# A Nanobody Against the Loops of a DUF1540 Protein

An aspartate in a surface loop, its carboxylate facing the binder, was the most distinctive residue of this site. It belonged to our target, a DUF1540 domain-containing protein from Mobiluncus, and the binder was a nanobody.

The target sequence was: MSTQPVVSDCAVSDCSYNHDGCQATAMTMGTKGCSTFIALPEVGGLGKQAAVGACQKSDCSFNEHLECQASAVKVGGKTGECLTYHQAA

The starting nanobody was: QLQLVESGGGLVQAGGSMRLSCAASGTSFIIFMGWHRQAPGKQRELVARISFRSTYYDDSVKGRFTISRDNTKNTVYLQMNSLKVEDTAVYYCAASTNYYKYPYYGEDDYWGQGTQVTVSS

A model of the two together, with the target as the first chain:
């Protein structure tokens, strides 16, 4: 099983998992942005840098079998968009 | 359900200050609250938003407007200082109870009726 990329940066400041970076155990990149987002008052995560657990952006050049093959993933601030996304030719 | 009632609008001279209030009644677990404004002939725009974890301000109001929230009263405030004529608009309170949707312009579930703020030179 290959090593999953980490979330190296997340700009979604309202996310319960994002405190000094995303600390969910793993996140799913949905077609419209990170689908692990949650905006509760609870501090989420177990203190470890999140991995990309799955990626639904099947047209991304880094996507292989719905898994991200990039070295790391950056997540944008408005809709949790994947800033590492690159459309395959 | 959730009802939002704005207060505090009116006429003010440029350079002056005004405080808007928005009280929510009904469901108590509100995730996001915020203020939008709509000037005549323009689209409604997000002015400020507050959650449990962060605040957001439009660049045109940073440093002049402050959003705050009193969770015990389910009330959000907008303190507006150094008002300019271009701040003239109808200001709408908005709220969302969705903890799993990203907050962005125009998708709040609940809206107030709006309050007029007029800044005269």
């Amino acid at each position: 099983m290959s090593t999953q990329p980490v979330v190296s940066d997340c700009a979604v400041s309202d996310c319960s998992y994002n405190h000094d970076g995303c600390q969910a155990t793993a996140m799913t990149m949905g077609t419209k942005g990170c689908s692990t987002f949650i905006a509760l008052p609870e501090v989420g995560g177990l203190g470890k840098q999140a991995a990309v657990g799955a990626c639904q952006k099947s047209d991304c050049s880094f996507n292989e079998h719905l898994e991200c093959q990039a070295s790391a993933v950056k997540v944008g601030g408005k809709t949790g968009e994947c800033l590492t996304y690159h459309q395959a030719a | 359900q959730l009802q939002l009632v704005e207060s505090g609008g009116g006429l003010v001279q440029a350079g002056g200050s005004m405080r808007l209030s928005c009280a929510a009644s009904g469901t108590s677990f509100i995730i996001f609250m915020g203020w939008h404004r709509q000037a005549p002939g323009k689209q409604r725009e997000l002015v400020a938003r507050i959650s449990f974890r962060s605040t957001y301000y439009d660049d045109s109001v940073k440093g002049r407007f402050t959003i705050s929230r009193d969770n015990t009263k389910n009330t959000v405030y907008l303190q507006m200082n150094s008002l300019k004529v271009e701040d003239t608009a109808v200001y709408y309170c908005a709220a969302s109870t969705n903890y799993y949707k990203y907050p962005y312009y125009g998708e709040d579930d609940y809206w107030g009726q709006g309050t007029q703020v007029t800044v005269s030179s």

Every structure and outcome here came from computational prediction, and none was checked by experiment. Numbering ran sequentially along each chain and followed no antibody scheme.

That aspartate was target Asp14. At the start, the nanobody's CDR2 loop lay against it, CDR1 touched both it and target Ala39, and CDR3 reached from target Phe37 through Leu40 across to Thr79. Each design was made from the baseline, meaning the best design up to that point, and compared with it.

## CDR1 and CDR2 near target Pro41

The first design carried Phe29→Lys in CDR1, where the phenylalanine had no consistent contact with the target. In the prediction, this left the binder about as sticky as before, and the baseline stayed. The lysine only grazed target Pro41, so there was probably little here to gain or lose.

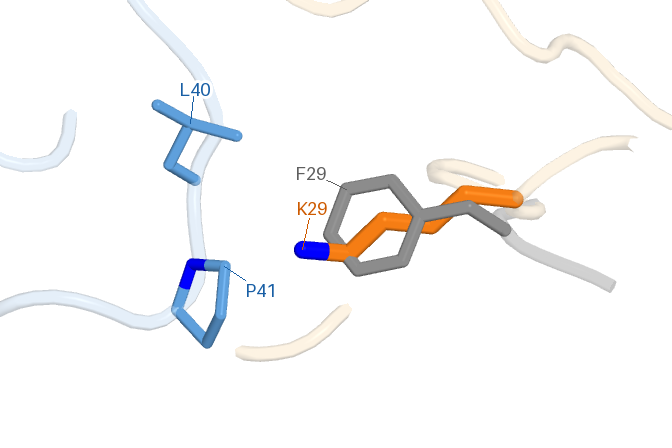
Phe29→Lys is shown with the old side chain in gray, the new one in orange, and target Leu40 and Pro41 in blue. These views use one predicted model apiece and draw its polar contacts as dashes; the text goes by what most predictions agree on, which may be fewer bonds.

Phe52→Leu changed a CDR2 ring that rested on target Pro41. After this substitution, the binder showed a loss in predicted affinity relative to the baseline. The complex could not be modelled reliably, so the leucine's contacts were unknown. Aromatic faces stack well on proline rings, and a branched aliphatic side chain may have been a poor replacement.

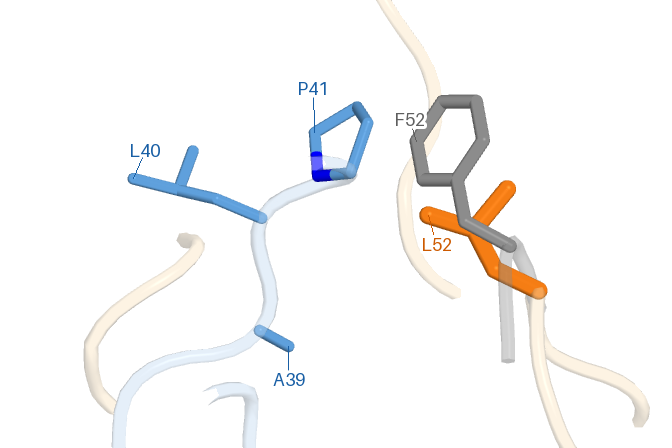
Phe52→Leu is shown with target Ala39, Leu40 and Pro41.

Next came Phe29→Trp + Lys101→Tyr. Binder Phe29 had no regular partner, and Lys101, in CDR3, only brushed target Phe37. The computed interaction suffered. No trustworthy arrangement of the chains emerged, and such sparse original contacts could neither explain the loss nor assign it to one substitution.

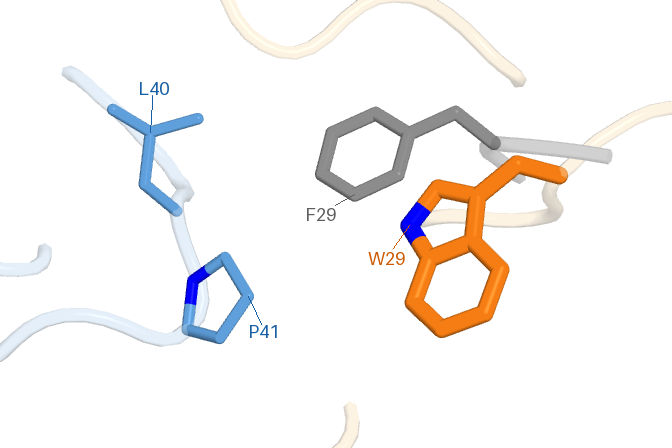
Phe29→Trp is shown beside target Leu40 and Pro41.

## CDR2 along target Ser13 to Ser16

Ser54→Arg replaced a small residue that hydrogen-bonded to target Ser13 and Asp14. In terms of predicted binding, it was a step backward. The arginine's placement remained uncertain. A positive charge beside an aspartate might sound attractive, but so long a side chain probably could not reproduce the serine's close fit.

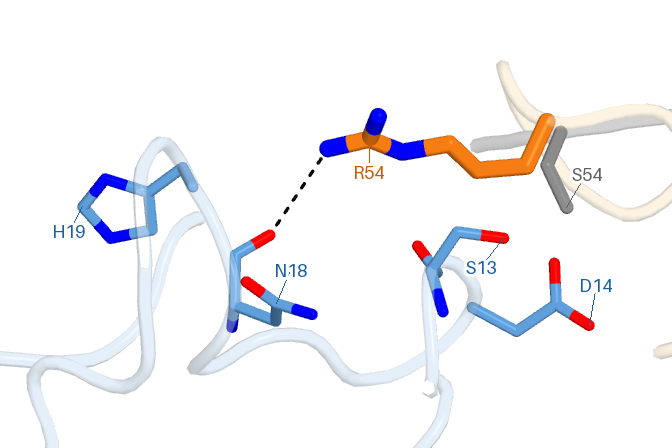
Ser54→Arg is shown with target Ser13, Asp14, Asn18 and His19.

Arg53→Gly changed the neighboring binder residue, which lay along target Asp14 and Ser16 and hydrogen-bonded to the backbone of Cys15. The expected effect was weaker binding, so the starting design remained the baseline. The modelling settled on no clear pose. Glycine plausibly gave up the arginine's contacts while also loosening CDR2.

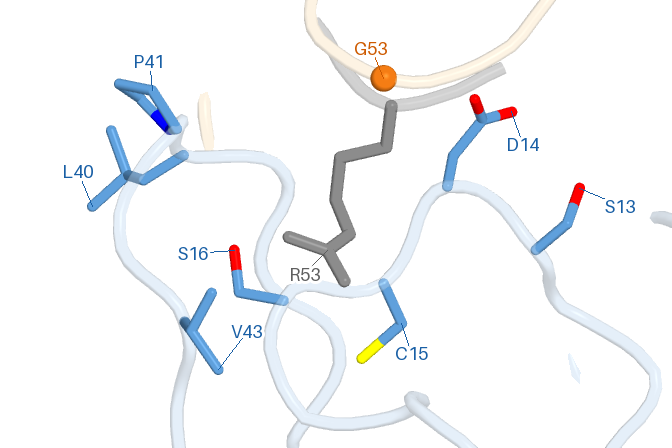
Arg53→Gly is laid onto the earlier design's pose, among target residues including Asp14, Cys15, Ser16 and Pro41.

## Around target Phe37 and Asp14

Tyr102→Asn altered a CDR3 ring that touched target Val12, Phe37, Thr79 and Gly80. The substitution rendered the modelled binder stickier, and this design became the baseline. The asparagine kept contact with target Phe37 and added a hydrogen bond to the backbone of Lys78. Binder Tyr105 also settled against target Lys32 and Gly33, bonding to the Gly33 backbone. The smaller polar residue may have let CDR3 seat more closely against exposed main chain.

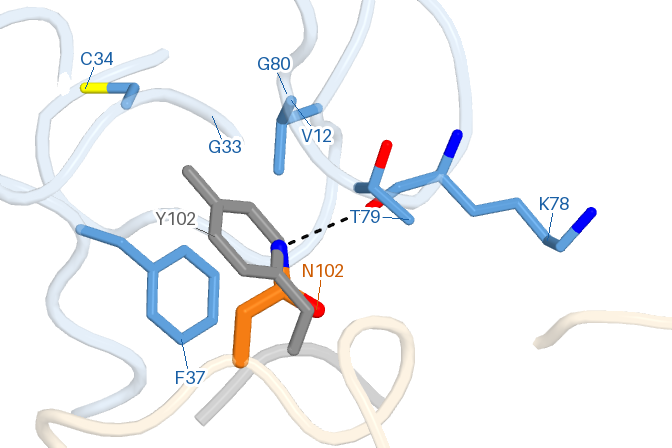
Tyr102→Asn is shown among target residues including Val12, Phe37, Lys78, Thr79 and Gly80.

Ser51→Lys took us back to CDR2, where the serine hydrogen-bonded to target Asp14. Afterward, the binder showed a large loss in computed affinity. There was no dependable structure to inspect. As with arginine at binder position 54, a complementary charge apparently could not make up for putting a long side chain where a short one had fitted.

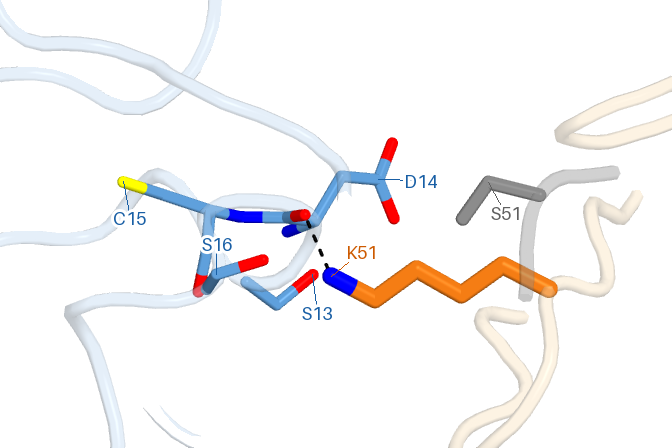
Ser51→Lys is shown with target Ser13, Asp14, Cys15 and Ser16.

Tyr99→Gly removed a CDR3 ring that leaned on target Ile38 and Leu40, at a position whose backbone hydrogen-bonded to that of target Ala39. The predicted interaction suffered. The backbone bond survived without the side-chain packing, and binder Tyr100 picked up target Ile38. Binder Arg53 traded its bond to the target backbone at Cys15 for bonds at Leu40 and Pro41, while binder Tyr105 let go of target Gly33. Lost packing and glycine's flexibility may both have unsettled the interface.

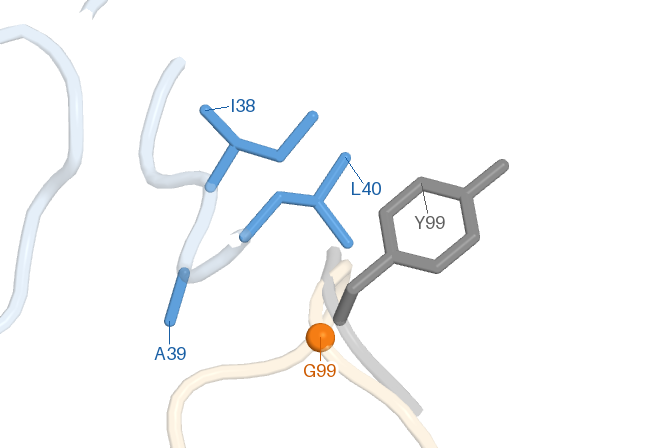
Tyr99→Gly is shown with target Ile38, Ala39 and Leu40.

Phe32→Ile + Lys101→Tyr paired changes in CDR1 and CDR3. Binder Phe32 sat against target Asp14, Phe37 and Ala39, whereas binder Lys101 hardly reached Phe37. For predicted binding, this was a long step backward, and the binder's position was left unresolved. Losing the well-connected ring was a plausible cause, but Lys101→Tyr had also appeared in an earlier unfavorable pair, so the blame could not be separated.

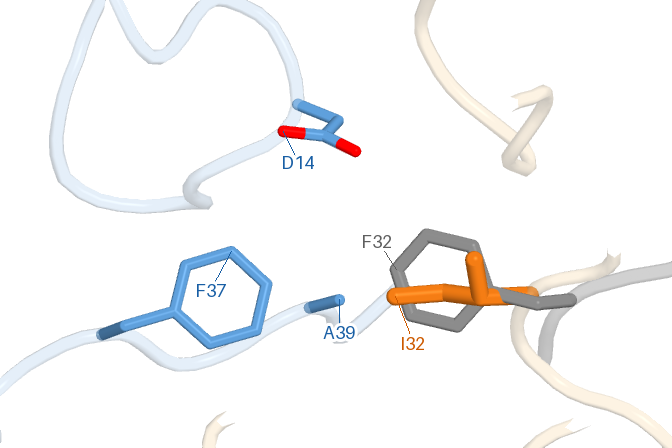
Phe32→Ile is shown with target Asp14, Phe37 and Ala39.

Ser54→Thr added a methyl group to the serine that nestled against target Ser13 and hydrogen-bonded to it and to Asp14. The expected effect was that binding weakened, and the baseline still carried only Tyr102→Asn. No reliable geometry was obtained. Since threonine kept a hydroxyl, its branch may have crowded the site or turned that hydroxyl away.

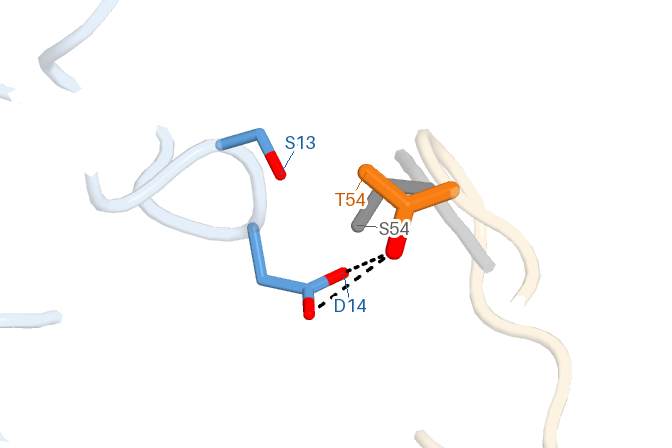
Ser54→Thr is shown beside target Ser13 and Asp14.

## The loops bearing target Lys32 and Lys78

Tyr105→Pro changed a CDR3 residue that covered target Lys32, Gly33 and Thr79 and hydrogen-bonded to the backbone at Gly33 and Cys34. This made the binder less sticky in the prediction. The proline held no lasting contact, and binder Tyr56, Asn102 and Tyr104 all lost interactions with target Lys78. The aromatic residue seemed to have braced this whole side of the interface, though proline could also have bent the loop.

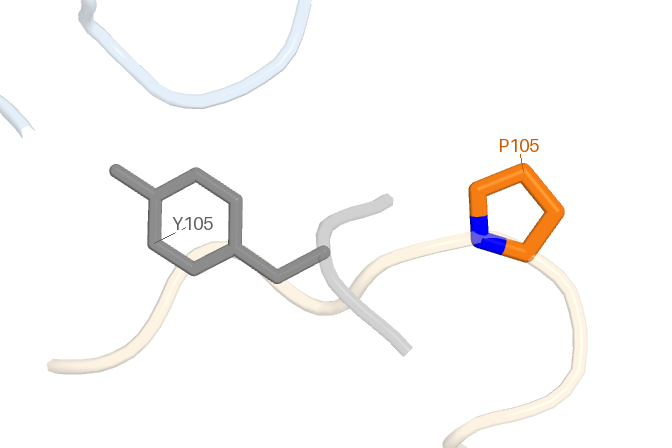
Tyr105→Pro is shown with the old binder laid onto the new pose and no target residue near enough to draw.

In Tyr56→Trp + Tyr100→Ile, the CDR2 tyrosine had rested against target Lys78, and the CDR3 tyrosine had skimmed target Phe37 and Ile38. With both replaced, predicted affinity fell far below the baseline. The chains found no convincing fit. The bulkier indole might have been hard to accommodate, or isoleucine might have reshaped CDR3, but neither was examined alone.

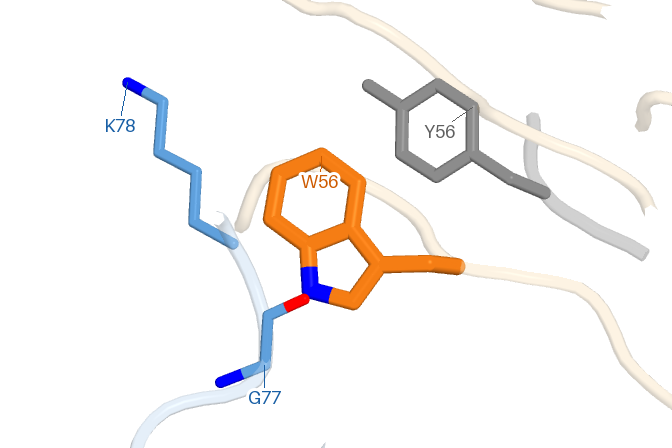
Tyr56→Trp is shown with target Gly77 and Lys78.

Tyr105→Trp revisited the binder tyrosine lying between target Thr79 and the stretch from Lys32 to Cys34. The computed interaction benefited greatly, and this design became the baseline, keeping Asn102. The tryptophan spread over target Lys32, Gly33, Cys34 and Thr79 and hydrogen-bonded to the backbone at Lys32 and Thr79. Binder Asn102 gained contact with target Thr79, and binder Pro103 with target Phe37. A glycine leaves the main chain open to a flat ring, so the broad indole probably suited this surface and bridged the loops more fully.

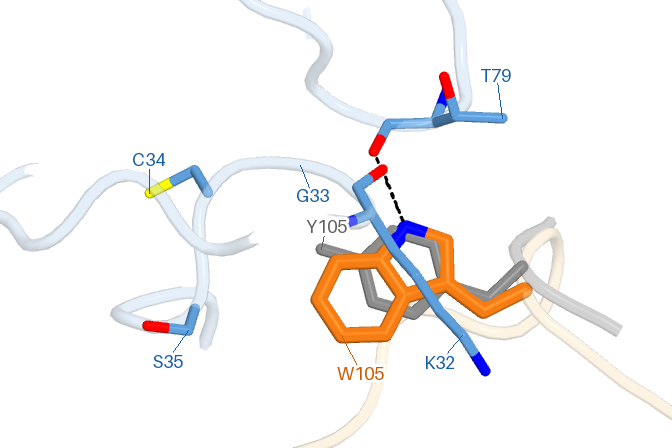
Tyr105→Trp is shown with target Lys32, Gly33, Cys34, Ser35 and Thr79.

## The stretch around target Ala39

Phe32→Tyr + Phe52→Gly added a hydroxyl to the ring touching target Asp14 and Ala39 and deleted the ring on target Pro41. In terms of modelled binding, it was a major step backward. The resulting pose was too uncertain to read. Uncovering the proline would fit the earlier Phe52→Leu result, although crowding from the new hydroxyl could have contributed too.

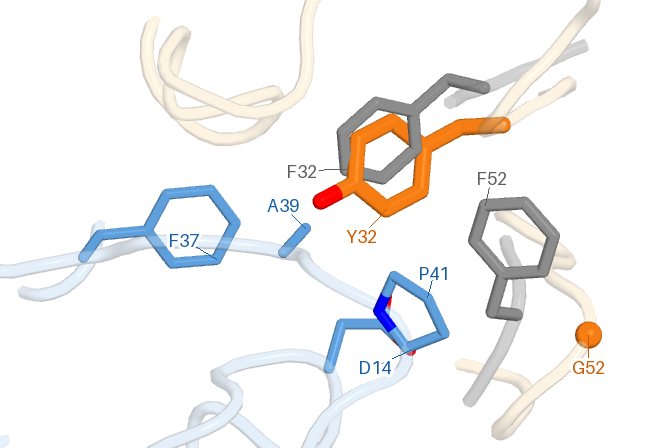
Phe32→Tyr + Phe52→Gly is shown with target Asp14, Phe37, Ala39 and Pro41.

Ile31→Pro + Tyr99→Pro placed prolines in CDR1 and CDR3. The isoleucine had touched target Ala39, while the tyrosine had shared a backbone hydrogen bond with that residue and leaned on target Ile38 and Leu40. The expected effect was stronger binding, and both substitutions entered the baseline.

Binder Pro31 scarcely met target Ala39, while binder Pro99 kept the backbone bond and the Leu40 contact. Binder Ser51, Phe52 and Tyr100 gained packing against target Asp14, Leu40 and Ile38, respectively, and binder Pro103 lost target Phe37. Proline restricts the backbone and may have held the loops in a suitable shape, but the credit belonged to the pair.

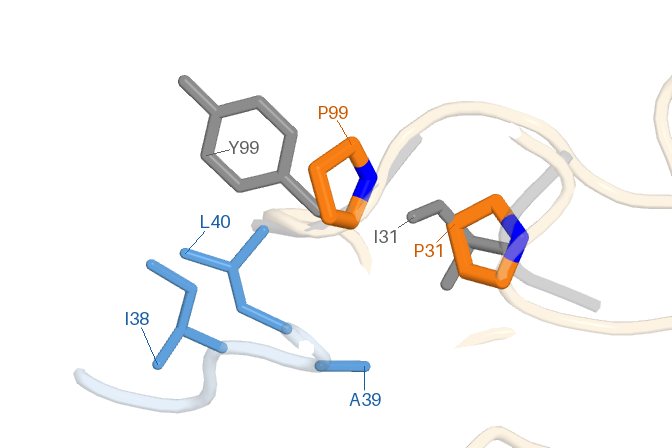
Ile31→Pro + Tyr99→Pro is shown with target Ile38, Ala39 and Leu40.

## Around target Ser13, Asp14 and Leu40

Tyr56→Glu put an acid in place of the CDR2 ring that lay against target Lys78. It rendered the binder less sticky by prediction. One might have pictured a salt bridge to that lysine, but the glutamate sat near the like charge of target Asp14. Elsewhere, binder Ser54 gained a hydrogen bond to target Ser13, binder Glu107 formed a salt bridge with target Lys32, and binder Trp105 lost target Cys34. Repulsion and lost packing probably outweighed the gains.

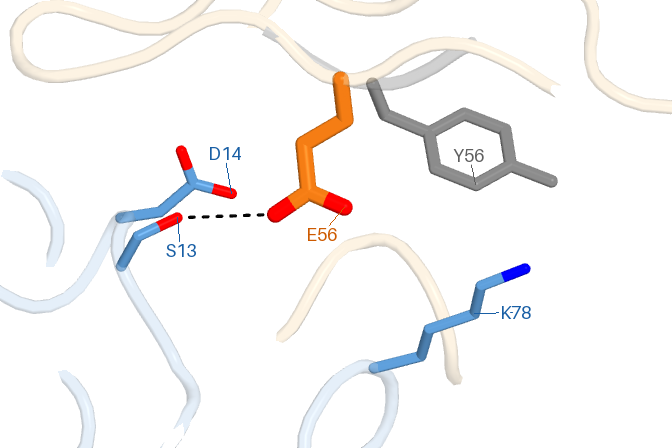
Tyr56→Glu is shown with target Ser13, Asp14 and Lys78.

Pro99→Ala changed the residue that bonded to the backbone of target Ala39 and touched Leu40. Afterward, the binder showed rough parity in predicted affinity, and the baseline kept its proline. Alanine preserved both interactions, and binder Pro103 regained target Phe37. The proline ring thus appeared dispensable. Taken with the earlier glycine result, this suggested that a small side chain reaching target Leu40 was enough.

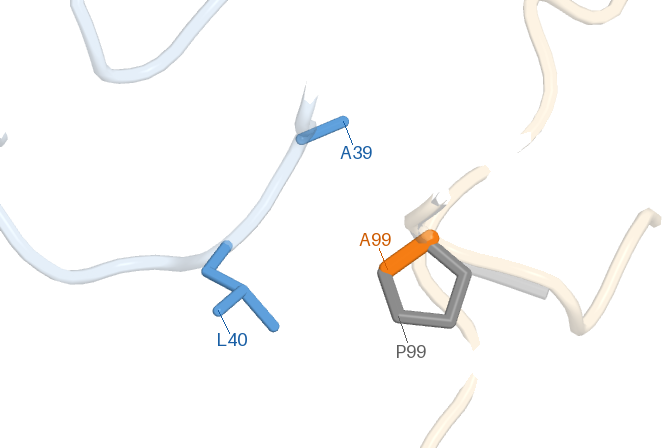
Pro99→Ala is shown beside target Ala39 and Leu40.

Phe52→Thr + Ser54→Gln lay wholly in CDR2. The phenylalanine by now spanned target Ala39, Leu40 and Pro41, and the serine touched target Ser13 and hydrogen-bonded to Asp14. The modelled interaction suffered. Threonine found no stable partner, while glutamine both touched and bonded to target Asp14. Binder Ser51 lost its packing there, although binder Phe29, Pro103 and Trp105 picked up target Pro41, Phe37 and Ser35, respectively. The missing ring was a likely cost, but the glutamine's share could not be isolated.

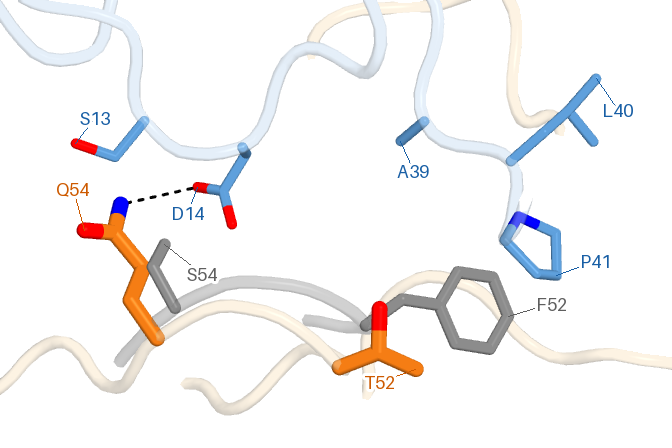
Phe52→Thr + Ser54→Gln is shown with target Ser13, Asp14, Ala39, Leu40 and Pro41.

Ser54→Val exchanged that same serine, with its contact to target Ser13 and bond to Asp14, for a branched nonpolar residue. For computed binding, it was a step back from the baseline. Valine touched both target residues without hydrogen-bonding to either. Binder Ser51 again lost its packing against target Asp14, and binder Pro103 gained target Phe37. Alongside the other substitutions here, this suggested that the position needed both a hydroxyl and very little bulk.

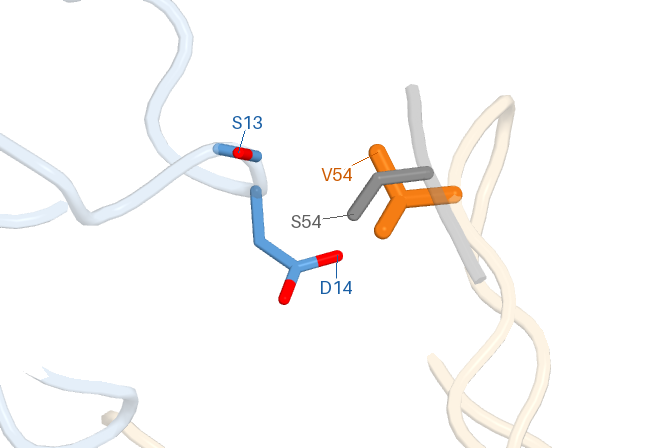
Ser54→Val is shown beside target Ser13 and Asp14.

## The interface as a whole

The best design of the series carried Ile31→Pro + Tyr99→Pro + Tyr102→Asn + Tyr105→Trp. Its predicted binding was far better than that of the start, and its interface was modelled with confidence.

Its sequence was: QLQLVESGGGLVQAGGSMRLSCAASGTSFIPFMGWHRQAPGKQRELVARISFRSTYYDDSVKGRFTISRDNTKNTVYLQMNSLKVEDTAVYYCAASTNPYKNPYWGEDDYWGQGTQVTVSS

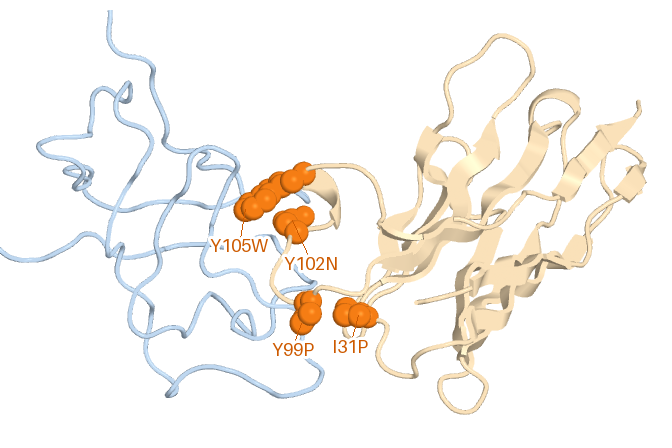
The whole final complex is shown with the target in pale blue, the binder in pale orange, and the side chains that differ from the start as orange spheres.

So what did this target want? Around target Asp14, the predictions favored small hydrogen-bonding serines at binder positions 51 and 54, with Arg53 between them reaching the target backbone. They favored keeping the aromatic binder Phe52 over target Ala39 to Pro41. Binder Phe32 beside target Asp14, Phe37 and Ala39, and binder Tyr56 against target Lys78, also looked worth keeping, although Phe32 was only ever changed in pairs.

In CDR3, the predictions favored residues that engaged the target's exposed main chain. That meant a compact polar asparagine at binder position 102, bonding to target Lys78 and Thr79, and a broad tryptophan at 105, bridging target Lys32 and Thr79. Binder position 99 called for a backbone bond to target Ala39 and some contact with Leu40, which proline and alanine supplied about equally well when binder Pro31 was present.

The predictions argued against long or branched replacements for the CDR2 serines, even positively charged ones, and against an acid near target Asp14. They also disfavored glycine at binder positions 53 and 99, and the loss of an aromatic ring at 52 or 105.